# Minibinder mutants against a Streptomyces MmpS family membrane protein

Target: MTIHDPHRPGEGMVTFRVTGQGVDDLTYAVQAPGDSGSEEQVTRPELPWFVVTEARGVGAMPMLTLTLDGPDAYAECEILTDGAPAVRGTVHGPAATAVFMARAAAS

Starting binder: GELRIERIGGRPALTIVFGDEDDEPEPGEVPARPLDPEFREFLKRQQERIIDRVAKRRARAYKDPEALELVRRQLRRFFERILQ

This is the structural model for those sequences.
Amino acid sequence: MTIHDPHRPGEGMVTFRVTGQGVDDLTYAVQAPGDSGSEEQVTRPELPWFVVTEARGVGAMPMLTLTLDGPDAYAECEILTDGAPAVRGTVHGPAATAVFMARAAAS
Amino acid sequence: GELRIERIGGRPALTIVFGDEDDEPEPGEVPARPLDPEFREFLKRQQERIIDRVAKRRARAYKDPEALELVRRQLRRFFERILQ
Repeated sequence: MTIHDPHRPGEGMVTFRVTGQGVDDLTYAVQAPGDSGSEEQVTRPELPWFVVTEARGVGAMPMLTLTLDGPDAYAECEILTDGAPAVRGTVHGPAATAVFMARAAAS
Repeated sequence: GELRIERIGGRPALTIVFGDEDDEPEPGEVPARPLDPEFREFLKRQQERIIDRVAKRRARAYKDPEALELVRRQLRRFFERILQ
């Protein structure tokens, strides 16, 4: 069975989204506690950039780290869990680094 | 560094920004704000990774490998204060 609606994010989904310009490097991960799992790195991503990944394991903690390069560099960053914003922020500057962390709903 | 602690949809969120110049807090003058235990434990595990990335990025941006250890030391002091 094939579903043609690309706009229905499922539960257990994490989206990392970055817009702006001048991102030199970003790293994202969704790791369960105690798991050193995979960490993905993207060098000089074309913006806007996003990726959707699955949250595996209980207590997953999404993390996004990025660095900026250039006189007009800035970034707007979001982490969404289950289709809802979990963290949102901006960073400016020619060499700034930002770390965004969220917690999946552990309730 | 700039630290923001928020709650979005009832979930805690943390943002840390290390700007172009080091905005490190002066020793003894910055009031500590307690972090949620979950974020504190997670940051303890990630601390060296974050420090390494920031320091390497700044050393590369300024083409000054001698500054690498100085920046790492300053960042460790920052994390010691926020992870008390």

All structures and binding outcomes here were predicted by computer rather than measured.

## The paired strand and its neighbors

The first mutant changed the binder's E to D at position 6, L to H at 14 and T to M at 15, and it underperformed badly in silico. In the parent's second strand, L14 had paired its backbone with the target's M101, and T15 had rested on the target's F100. A polar histidine may have suited this hydrophobic surface poorly, but no reliable complex emerged to confirm that.

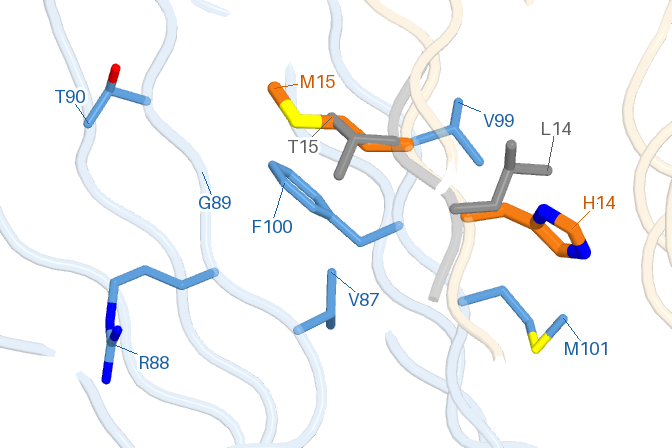
L to H at 14 and T to M at 15 near target F100 and M101, with old side chains gray, new ones orange and target residues blue. The close-ups each come from a single predicted structure, whose polar contacts are dashed; the text goes by what most predictions agree on, which may be fewer bonds.

Changing R to H at position 11, P to L at 12 and L to A at 14 gave a better predicted binder, which became the parent. H11 lay against the target's A86, R103 and A104, while A14 preserved the pairing with target M101. L12 added a backbone hydrogen bond to target R103, plausibly because leucine has the amide hydrogen that proline lacks.

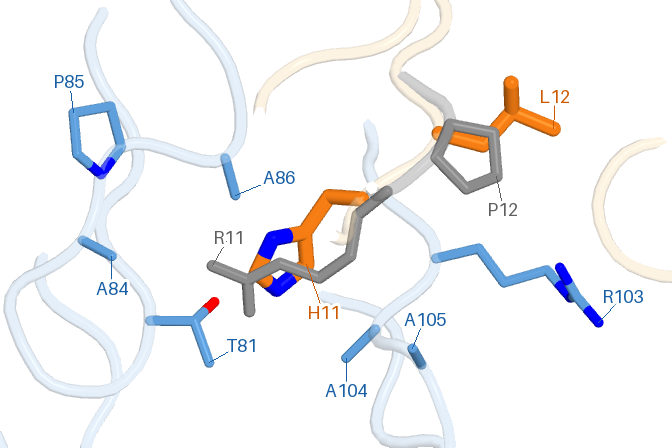
R to H at 11 and P to L at 12 near target A86, R103 and A104.

With L to D at position 12, A to V at 14, E to D at 38 and R to A at 57, binding was predicted to be much weaker. The strand stayed paired, and D38 formed a salt bridge with target R103. However, the binder shifted, and alanine gave up R57's salt bridge to target D69 and its hydrogen bonds to the target backbone.

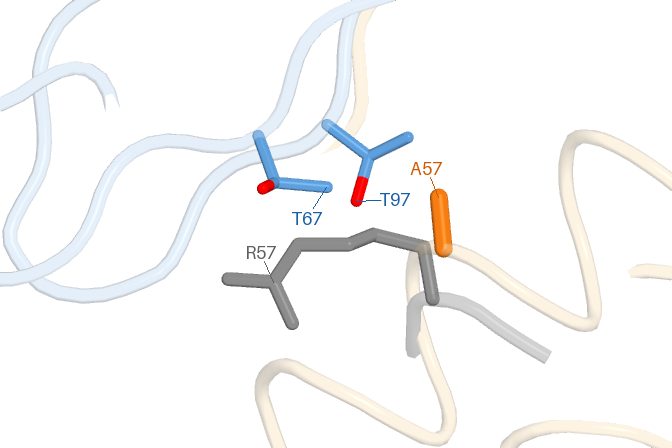
R to A at 57 near target T67 and T97, with the old binder laid onto the new pose.

The next mutant carried I to V at position 8, E to D at 38, F to Y at 42 and I to E at 50, and the calculation strongly disfavored it. It could not be placed with confidence. The parent's F42 had contacted target M61, M63 and M101, and I50 had met target V99, so added polarity there may have been costly.

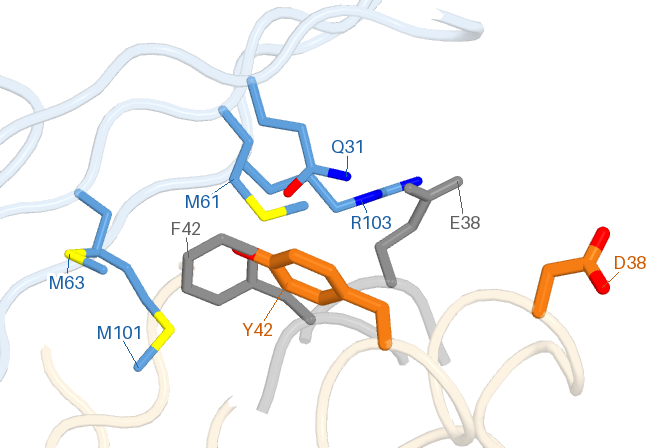
F to Y at 42 and E to D at 38, laid onto the parent's pose, near target M61, M63, M101 and R103.

Combining I to F at position 8, H to N at 11, V to S at 17 and R to H at 45 produced a far poorer predicted binder. The parent's I8 had fitted against target P85, A86 and V87, where a ring might be too bulky. Without a dependable structure, the cause remained open.

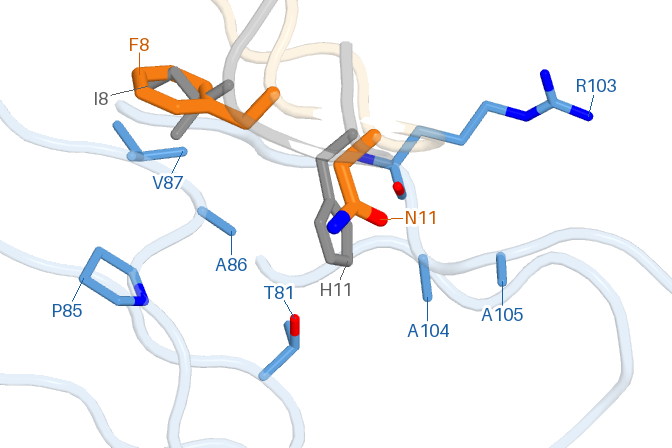
H to N at 11 and I to F at 8 near target P85, A86, V87 and R103.

G to L at position 10, I to L at 16 and V to S at 54 were together expected to hurt. L10 gained a backbone hydrogen bond with target A105, and S54 bonded to target T97. Losses elsewhere, including binder H11's contact with target A104, may have outweighed those gains.

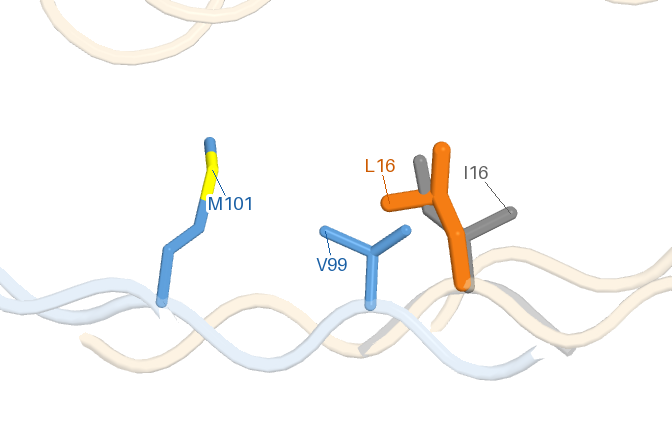
I to L at 16 near target V99 and M101.

A mutant with I to W at position 8, L to F at 12, T to I at 15 and I to L at 16 greatly underperformed in silico. No trustworthy binding arrangement was found. The large rings may have crowded the target near V87 and R103.

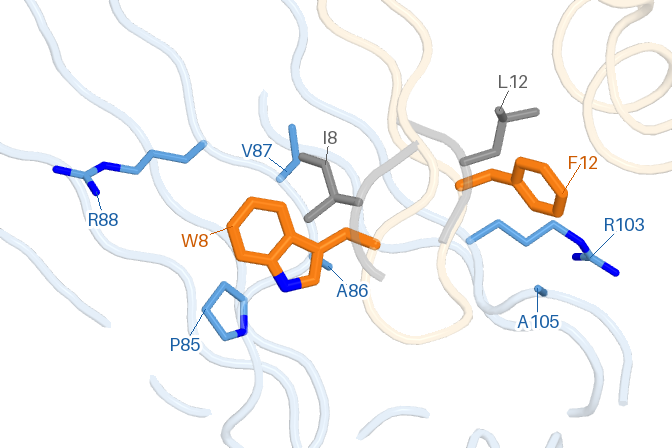
I to W at 8 and L to F at 12 near target P85, V87 and R103.

Mutating H to Y at position 11, Q to I at 46 and R to K at 60 weakened predicted binding. Y11 kept histidine's partners and added a hydrogen bond to target T81. Although still positive, K60 lost the salt bridge to target D24, and binder R53 and R57 lost hydrogen bonds, suggesting a looser helix contact.

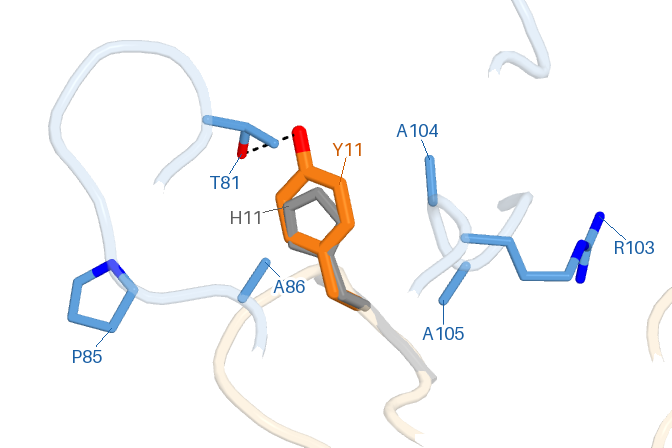
H to Y at 11 near target T81, A86, R103 and A104.

## The helix and strands around target R103

The single mutation R to E at position 45 was expected to help, and it was carried forward. Arginine had made no lasting target contact, whereas glutamate formed a salt bridge with the target's R103, probably turning repulsion into attraction. The binder also shifted, bringing its R4, L12 and V17 against target T90, A105 and V91, respectively.

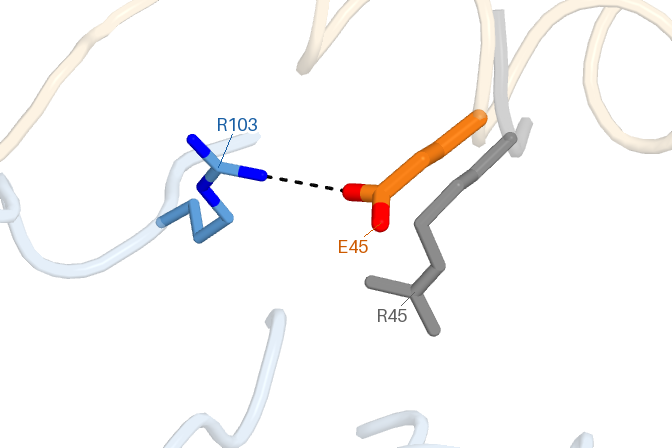
R to E at 45 near target R103, with the old binder laid onto the new pose.

On this parent, R to P at position 4, I to T at 8, H to Y at 11 and F to M at 42 were heavily disfavored by the calculation. The binder moved, P4 lost the hydrogen bond to target T90, and T8 left the patch around target V87. Y11 only grazed the surface, and M42 traded target M101, A102 and R103 for M61.

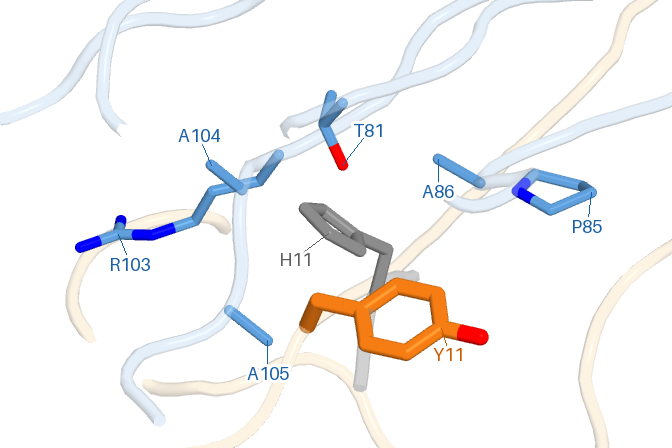
H to Y at 11 near target A86, R103, A104 and A105.

The mutant with L to Q at position 12, I to K at 16 and E to H at 45 was predicted to bind far more weakly. It removed the acidic partner of target R103 and put a charge at a position paired with hydrophobic target V99. Either could have mattered, but the modelled complex was too uncertain to tell.

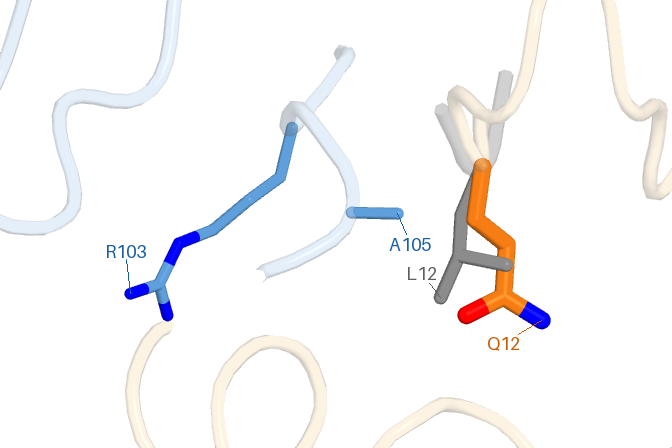
L to Q at 12 near target R103 and A105.

## The strands around target A86, and the helix

A to S at position 13, F to L at 18, E to D at 21 and R to A at 57 together outperformed the parent in silico, and all were kept. S13 still lay against target V87, and its small polar side chain added a hydrogen bond to the backbone of target A86. L18 stayed paired with target T97. Alanine gave up R57's links to target D25 and T27, so that arginine was dispensable in this combination.

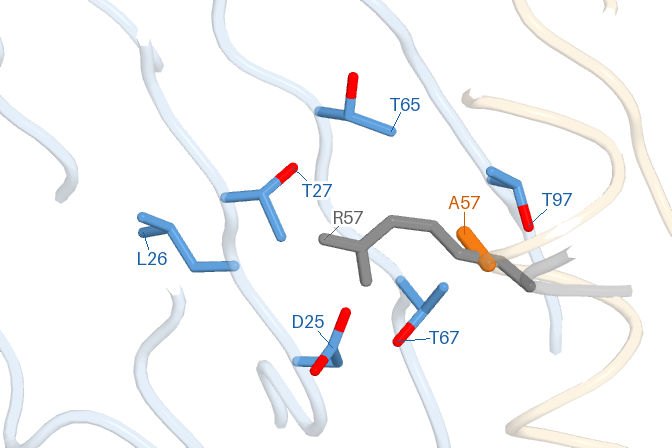
R to A at 57 near target D25, T27 and T65.

Introducing I to Y at position 8, L to M at 12, V to L at 17 and L to Y at 18 made a much poorer predicted binder. Y8 exchanged nonpolar contact with target P85, A86 and V87 for a hydrogen bond to target R88, possibly a bad trade. Binder S13 also lost its bond to target A86.

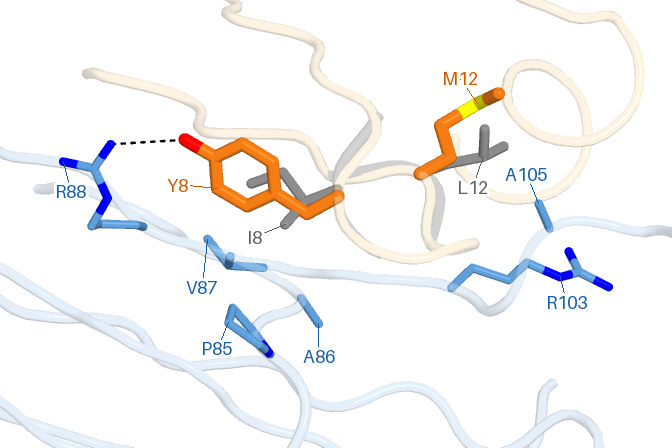
I to Y at 8 and L to M at 12 near target V87, R88 and R103.

On its own, R to S at position 7 was expected to hurt severely. R7 had merely brushed target A105, so its direct contacts did not explain the result. The effect may have been indirect, since binder S13 and E45 lost their bonds to target A86 and R103.

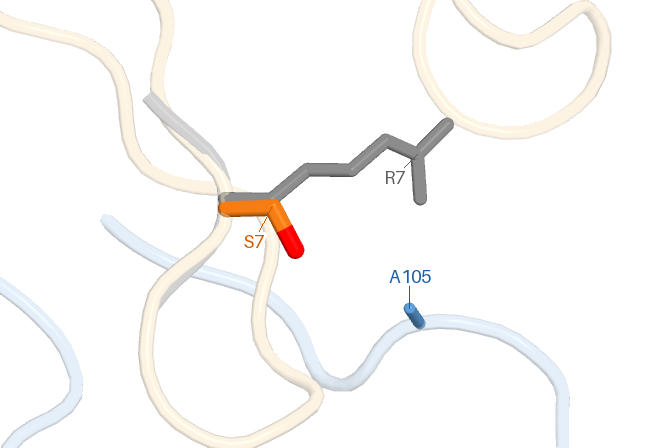
R to S at 7 near target A105.

H to Y at position 11, I to T at 50 and R to G at 53 left predicted binding about the same, and the parent was retained. Y11 reproduced histidine's contacts, T50 loosened from target M101, and G53 lost the salt bridge to target E39. New contacts from binder Q46 and R49 to target M101 and M61 may have compensated.

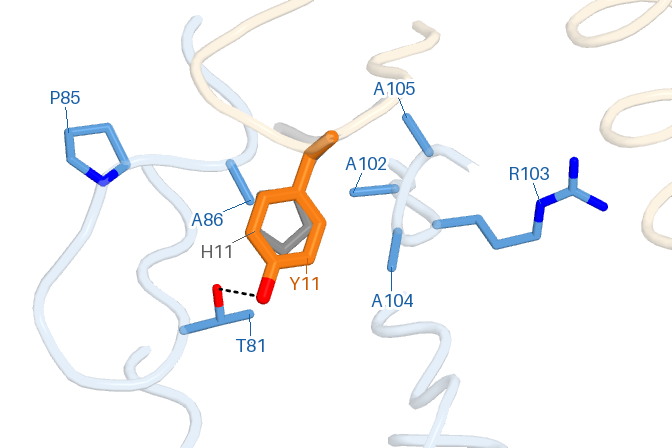
H to Y at 11 near target T81, A86 and R103.

A mutant bearing H to V at position 11, A to W at 14, G to Y at 19 and E to Y at 38 was sharply disfavored by the calculation. W14 reached target A102 and R103, Y19 met target A96, and Y38 bonded to target R103. V11, however, lost the hydrogen bond to target T81, and binder I8 and S13 lost links to target A86, perhaps displaced by the added bulk.

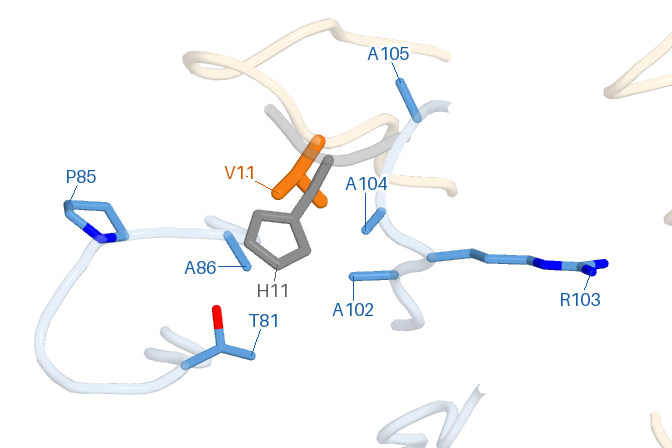
H to V at 11 near target T81, A86 and A102.

## The whole interface

The best design carried H11, L12, S13, A14, L18, D21, E45 and A57, and was predicted to bind far more tightly than the start, with a confidently modelled interface.

Final binder: GELRIERIGGHLSATIVLGDDDDEPEPGEVPARPLDPEFREFLKEQQERIIDRVAKARARAYKDPEALELVRRQLRRFFERILQ

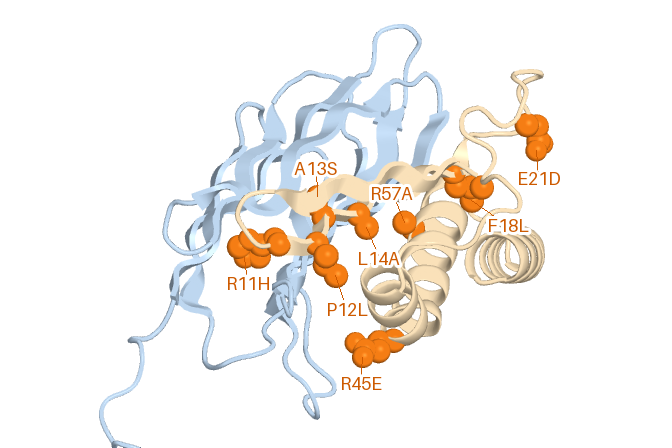
The final complex, with the target pale blue, the binder pale orange and side chains that differ from the start as orange spheres.

The predictions favored a binder strand whose backbone at positions 12, 14, 16 and 18 paired with target R103, M101, V99 and T97. Around it, they favored isoleucine at binder position 8, a hydrogen-bonding ring at 11, leucine over proline at 12, and small side chains at 13 and 14, although these preferences came from combined mutations. On the binder's helix, they favored phenylalanine at 42 against target M101 and, in a change tested alone, glutamate at 45 opposite target R103.

The clearest change to avoid was serine in place of binder R7. Replacing binder I8 or F42, enlarging A14, or putting a charge at 16 or 50 also accompanied much weaker predicted binding, though always alongside other mutations.